The starting design was an 84-residue minibinder modelled against a DUF1918 domain-containing protein from Micrococcaceae.

Target sequence: MKFKLGDPVRVIATPSRFFDMVGAVCDVDRHHPLLPYQVTGLEGRPLWFGPNELILAEHQMEEAS

Starting sequence: MTLKEVFEEAKKVFEELAKKMKEPVTLSSTGEDNAILVDLFTKTKFLRFAGSKKGRFILQSNSEEFNEAKKKLKELMERYKEEQ

Backbone model:
Amino acid sequence: MKFKLGDPVRVIATPSRFFDMVGAVCDVDRHHPLLPYQVTGLEGRPLWFGPNELILAEHQMEEAS
Amino acid sequence: MTLKEVFEEAKKVFEELAKKMKEPVTLSSTGEDNAILVDLFTKTKFLRFAGSKKGRFILQSNSEEFNEAKKKLKELMERYKEEQ
């Protein structure tokens, strides 16, 4: 799996207002080959994304404190 | 009904919705043998419909403006499930 529960992720490859926003993986559903990752912390309800729409935000925790 | 037929019908629903929109929209679709995804995005709004043969269907939006389209997509999902 590309991401795990709790991973900080940045939204990429979407033309929506969520582009470049950072959230956290809050659920993983292996039965959704296109949208396996639910991400919280963007705006409103948690939303489902594909692996190619996200990238790991490796330094987010260090800076966000 | 097959997942490919669901995909084609869903694309029609999204295309009809796009014609009614008063602002620029981006339509996107991905169809594979075992999974489908159809999206509509604007600067502030979205509608996302996804499904798979083995997984659940996902229907997400942030606007009541899409309630008619959502109803059609829910009916499409239920027809597919009943015909399996």

Every structure and binding outcome here was computed rather than measured. The binder met the target with four strands. Its L37, R48, A50 and I58 surrounded target L35, while its F46 lay against target F18 and L47. Binder R48 and Q60 hydrogen-bonded to the backbone of target W48, and binder R48 and R56 formed salt bridges with target E53 and D29, respectively. Each step edited the best design so far, called the parent sequence.

## Step 1: I36F/S52T

Binder I36 grazed target L34, and binder S52 grazed target H31 and P33. Variant I36F/S52T was predicted to be affinity-enhancing and became the parent sequence. T52 settled against target H32 and P33, perhaps through its added methyl group. F36 remained peripheral, and binder F41 loosened from target P15 and S16.

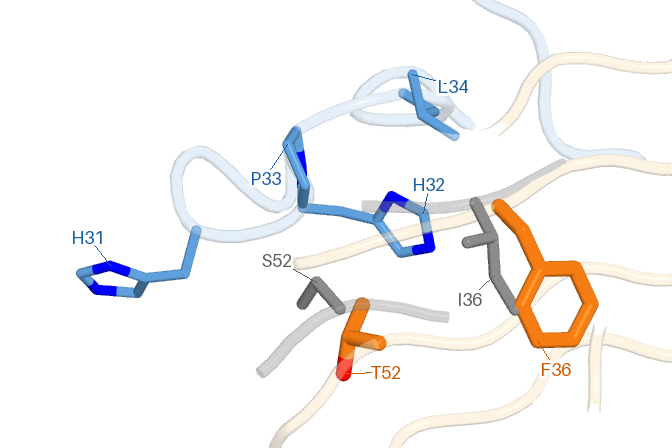
I36F/S52T with target H31, H32, P33 and L34, showing old side chains in gray, new ones in orange and target residues in blue. Dashes in these pictures mark polar contacts in a single prediction; a bond that most other predictions lack is treated as absent in the text.

## Step 2: F36I

This edit reverted binder F36, which only brushed target L34. Predicted affinity fell relative to the parent sequence, so F36 stayed. Isoleucine touched L34 just as lightly, although binder T26 and R56 lost their packing against target P15 and H32. Phenylalanine therefore appeared to help in a way its own contacts did not explain.

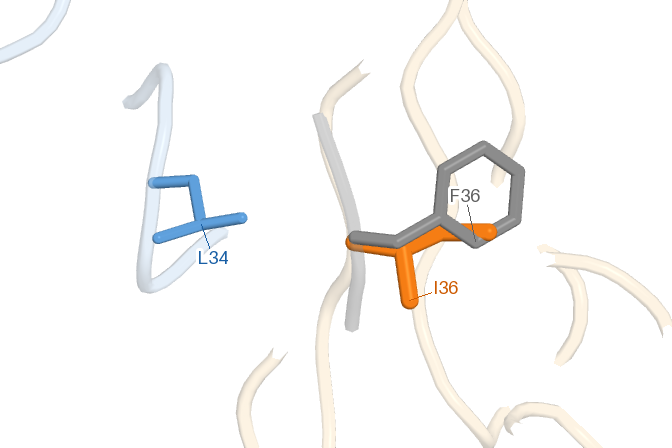
F36I beside target L34.

## Step 3: A35G/I58V

Binder A35 rested on target P33 and L34, and binder I58 on target H32, L35 and W48. The A35G/I58V variant was modelled as a weaker binder than the parent sequence and was discarded. G35 kept only faint contact, and V58 no longer reached H32. Losing packing with nothing to offset it was the likely cause.

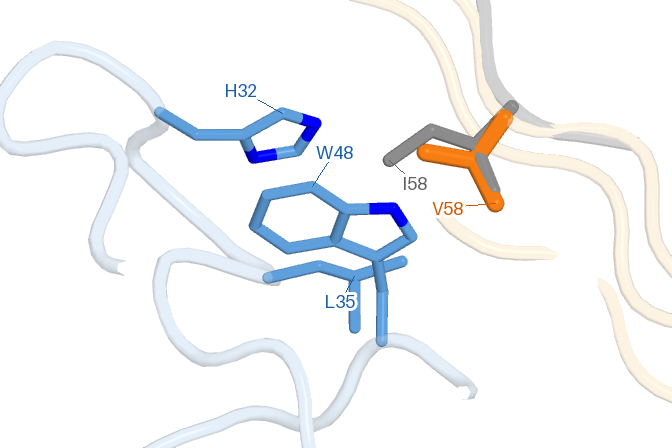
I58V with target H32, L35 and W48.

## Step 4: F41D/I58V

Binder F41 skimmed target P15 and S16, while binder I58 still met target H32, L35 and W48. Variant F41D/I58V was computed to be affinity-enhancing, and both edits were carried forward. D41 lay against P15 and S16 and hydrogen-bonded to the serine's backbone and side chain. V58 again lost H32, and binder T26 and R56 lost packing, but binder F46 reached target P15 and binder R48 gained a hydrogen bond to target T14. The new polar contacts plausibly outweighed the losses, although F41D was never tested alone.

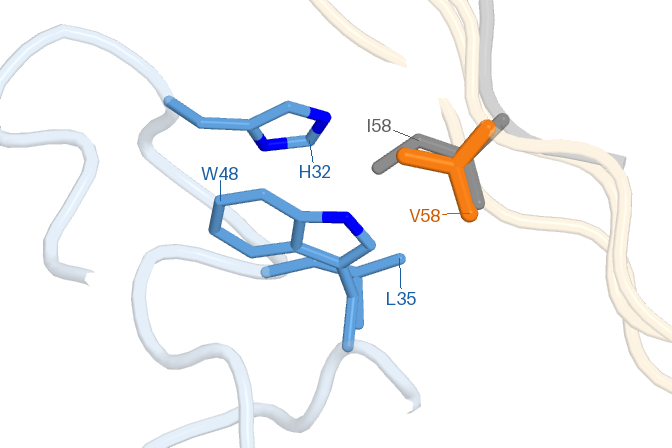
I58V beside target H32, L35 and W48.

## Step 5: L37W

Binder L37 sat against target L35. For the L37W variant, predicted affinity fell sharply, and leucine was retained. No reliable bound arrangement emerged, possibly because the bulky indole could not fit among the side chains surrounding L35.

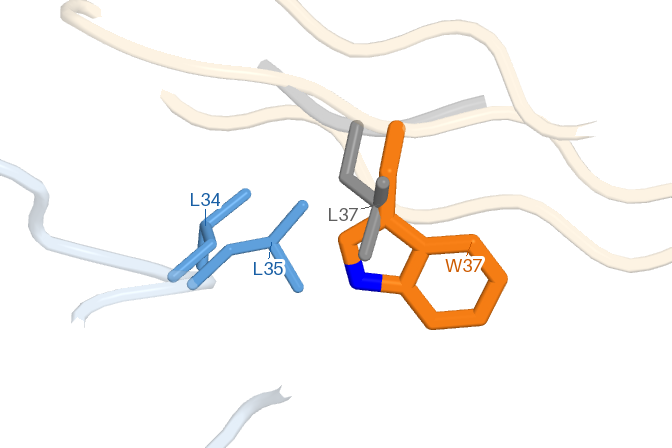
L37W with target L34 and L35.

## Step 6: T30Y/A35Q

Binder T30 scarcely reached target L34, whereas binder A35 contacted both target P33 and L34. The T30Y/A35Q variant was expected to bind more weakly than the parent sequence and was set aside. Both new side chains leaned on L34, but Q35 lacked the P33 contact. Added bulk around L34 seemed to offer little.

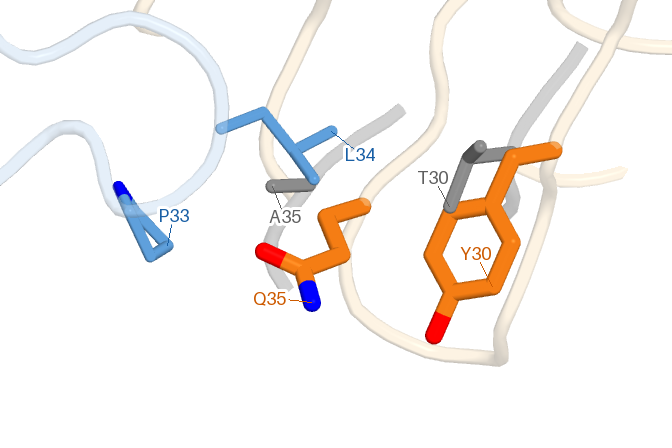
T30Y/A35Q with target P33 and L34.

## Step 7: R56D/V58L

Binder R56 paired with target D29, and binder V58 touched target L35 and W48. Variant R56D/V58L was predicted to be strongly affinity-lowering and was dropped. D56 made no lasting contact, and L58 kept only W48. Binder D41 and R48 also lost hydrogen bonds to target S16 and T14. Replacing a salt bridge with two like charges probably hurt, though the leucine may have contributed.

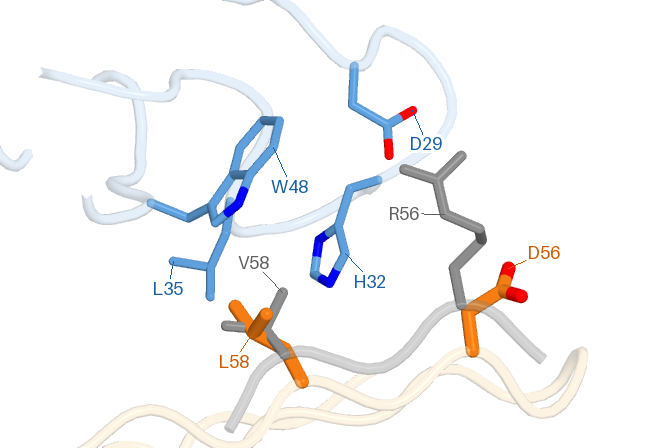
R56D/V58L with target D29, H32, L35 and W48.

## Step 8: Q60E

Binder Q60 lay along target L47 and W48 and hydrogen-bonded to the latter's backbone. For the Q60E variant, computed affinity rose, making it the parent sequence. E60 kept the hydrogen bond and the L47 contact but gained nothing new. The contacts thus left the improvement unexplained, although a carboxylate may accept a backbone hydrogen bond more strongly than an amide.

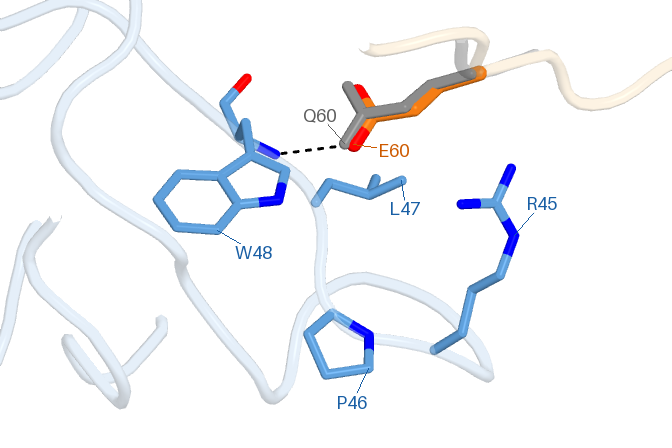
Q60E with target R45, P46, L47 and W48.

## Step 9: A35S/L37P

In the binder's second strand, A35 touched target P33 and L34, and L37 touched target L35. The A35S/L37P variant was modelled as a far weaker binder than the parent sequence and was rejected. It could not be placed on the target with confidence. Proline lacks a backbone amide hydrogen and may have disrupted the strand, though the serine's effect was not separated.

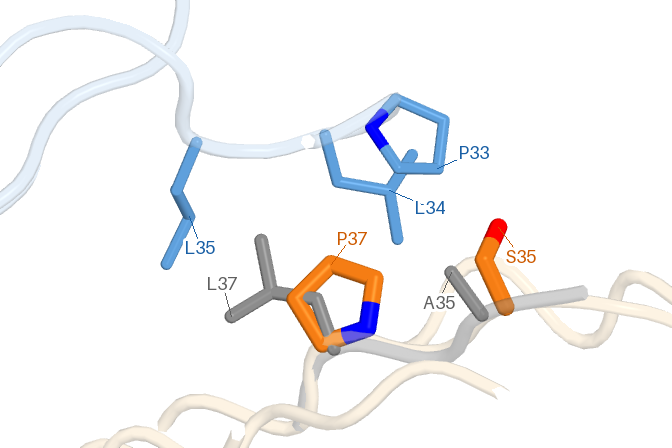
A35S/L37P laid onto the parent sequence's pose, with target P33, L34 and L35.

## Step 10: L37R/R48H

Binder L37 and R48 both contacted target L35, and R48 also bonded to target T14, W48 and E53. Variant L37R/R48H was predicted to be severely affinity-lowering and was not kept. Its binding geometry was uncertain. Arginine presumably brought charge into a hydrophobic contact, while the shorter, mostly neutral histidine was unlikely to sustain the salt bridge.

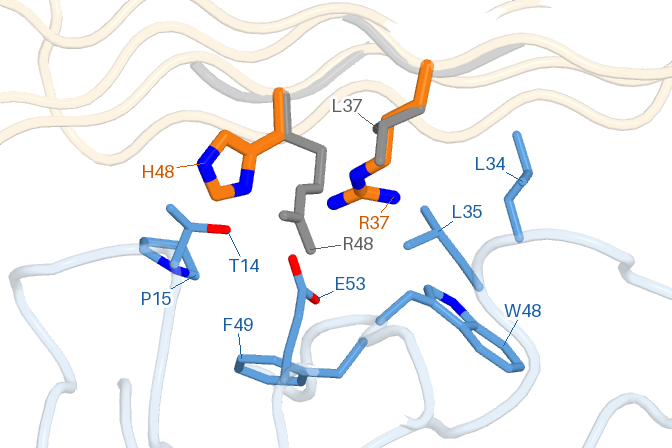
L37R/R48H laid onto the parent sequence's pose, with target T14, P15, L34, L35, W48, F49 and E53.

## Step 11: E32V/A35G

Binder E32 only brushed target P33 and L34, against which binder A35 rested. For the E32V/A35G variant, predicted affinity rose, and both edits entered the parent sequence. G35 again made little contact, but binder V32, N34 and T52 now gathered around P33. This packing against the nonpolar proline ring may have supplied the compensation missing in step 3.

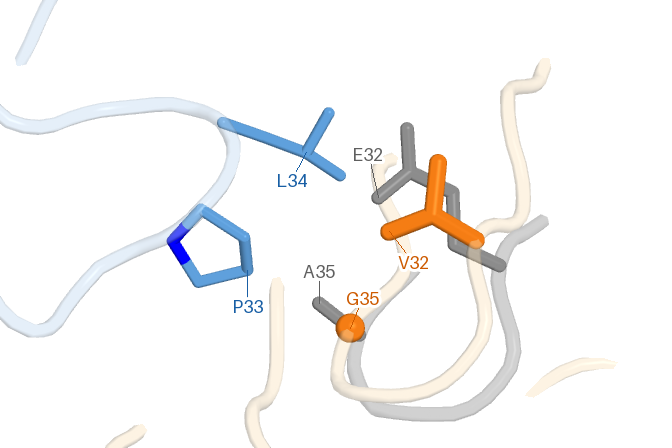
E32V/A35G with target P33 and L34.

## Step 12: F46I

Binder F46, in the third strand, nestled among target P15, F18 and L47. The F46I variant was computed to be a much weaker binder than the parent sequence, so F46 remained. No dependable complex was obtained. Hydrophobicity alone seemed insufficient here, suggesting that the patch needed the reach and flat face of an aromatic ring.

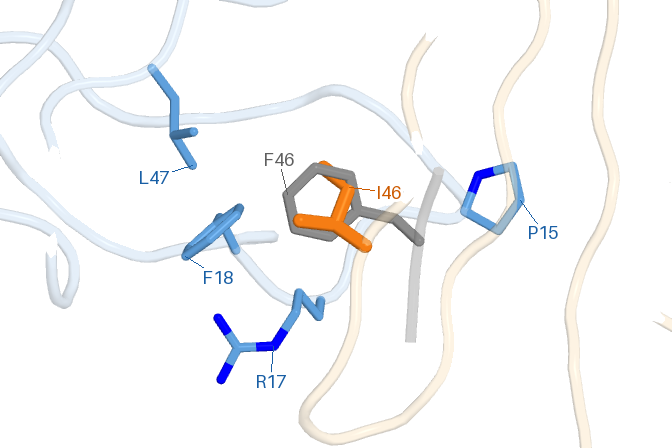
F46I with target P15, R17, F18 and L47.

## Step 13: T52H/E60M

Binder T52 lay against target H32 and P33. Binder E60 by now touched both target L47 and W48 and retained its backbone hydrogen bond. Variant T52H/E60M was predicted to be strongly affinity-lowering and was discarded. Its position on the target was unresolved. Methionine probably forfeited the hydrogen bond, and histidine may have crowded the target loop.

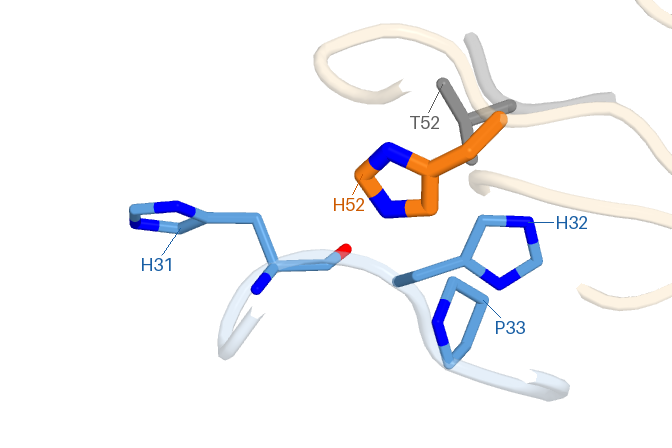
T52H with target H31, H32 and P33.

## Step 14: K19E/V38L

Neither K19, in the binder's first helix, nor V38, in its second strand, consistently touched the target. For the K19E/V38L variant, modelled affinity fell, leaving the parent sequence unchanged. The new residues also stayed clear of the target, yet binder V32 lost its packing against target P33. Any effect was presumably indirect.

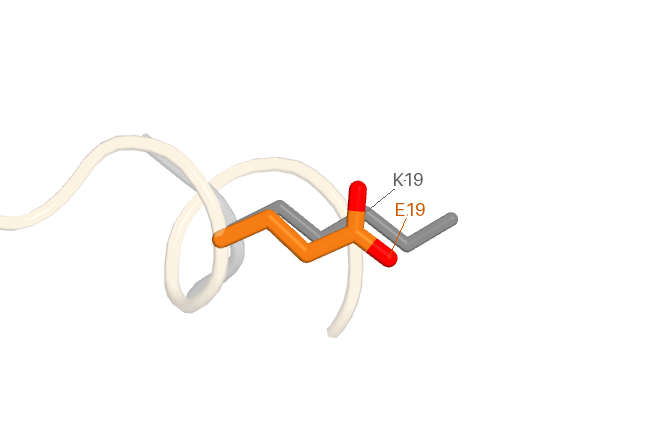
K19E, with no target residue near enough to be drawn.

## Step 15: N34D/D41N

Binder N34 touched target P33, while binder D41 lay along target T14, P15 and S16, hydrogen-bonding to the serine. The N34D/D41N variant was expected to bind more weakly than the parent sequence and was dropped. D34 kept its contact, but N41 touched only P15 and lost the hydrogen bonds. This suggested that S16 preferred a carboxylate partner, although N34D could also have mattered.

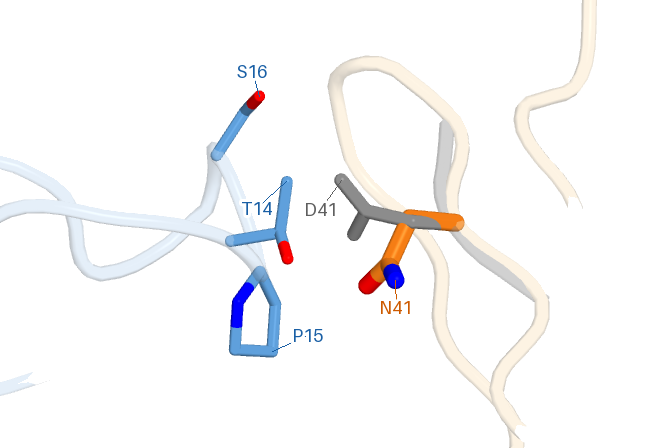
D41N with target T14, P15 and S16.

## Step 16: T44W/N62W

Binder loop residues T44 and N62 each grazed target R17. Variant T44W/N62W was predicted to be affinity-lowering and was not adopted. W44 remained marginal, whereas W62 spread over target R17, F18 and E43. The added contacts did not explain the decline.

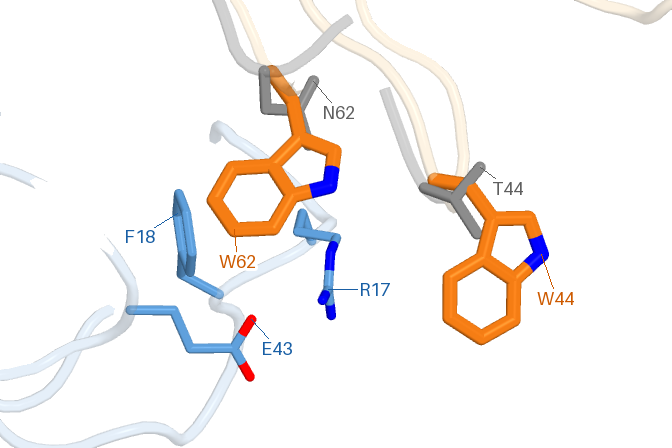
T44W/N62W with target R17, F18 and E43.

## The resulting design

The best design came from step 11 and carried E32V/A35G/I36F/F41D/S52T/I58V/Q60E. It was predicted to bind far better than the starting design, through a confidently modelled interface.

Final sequence: MTLKEVFEEAKKVFEELAKKMKEPVTLSSTGVDNGFLVDLDTKTKFLRFAGTKKGRFVLESNSEEFNEAKKKLKELMERYKEEQ

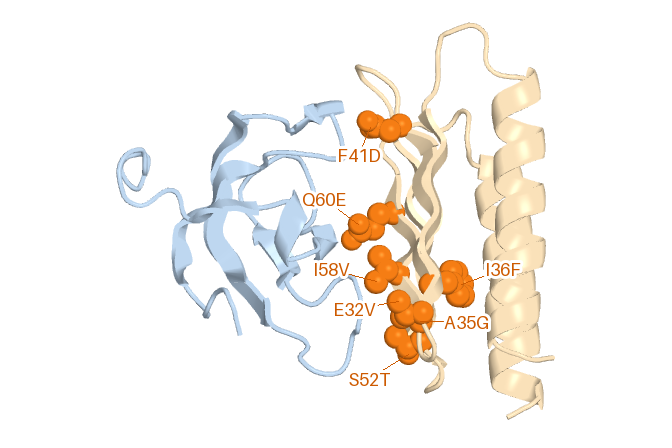
The final complex, with the target in pale blue, the binder in pale orange and side chains that differ from the start as orange spheres.

The predictions favored a hydrophobic center, with binder L37, supported by A50 and V58, against target L35, and an aromatic ring at binder position 46 against target P15, F18 and L47. Around it they favored arginines at binder positions 48 and 56, facing target E53 and D29, and carboxylates at 41 and 60, hydrogen-bonding to target S16 and the W48 backbone. Compact side chains at binder positions 32 and 52 suited target P33, and phenylalanine was preferred to isoleucine at binder position 36.

The predictions most clearly disfavored tryptophan at binder position 37 and loss of the ring at 46. Paired edits also argued against proline or charge at 37, replacing the binder's salt-bridging arginines or hydrogen-bonding carboxylates, and adding large aromatic residues at the rim.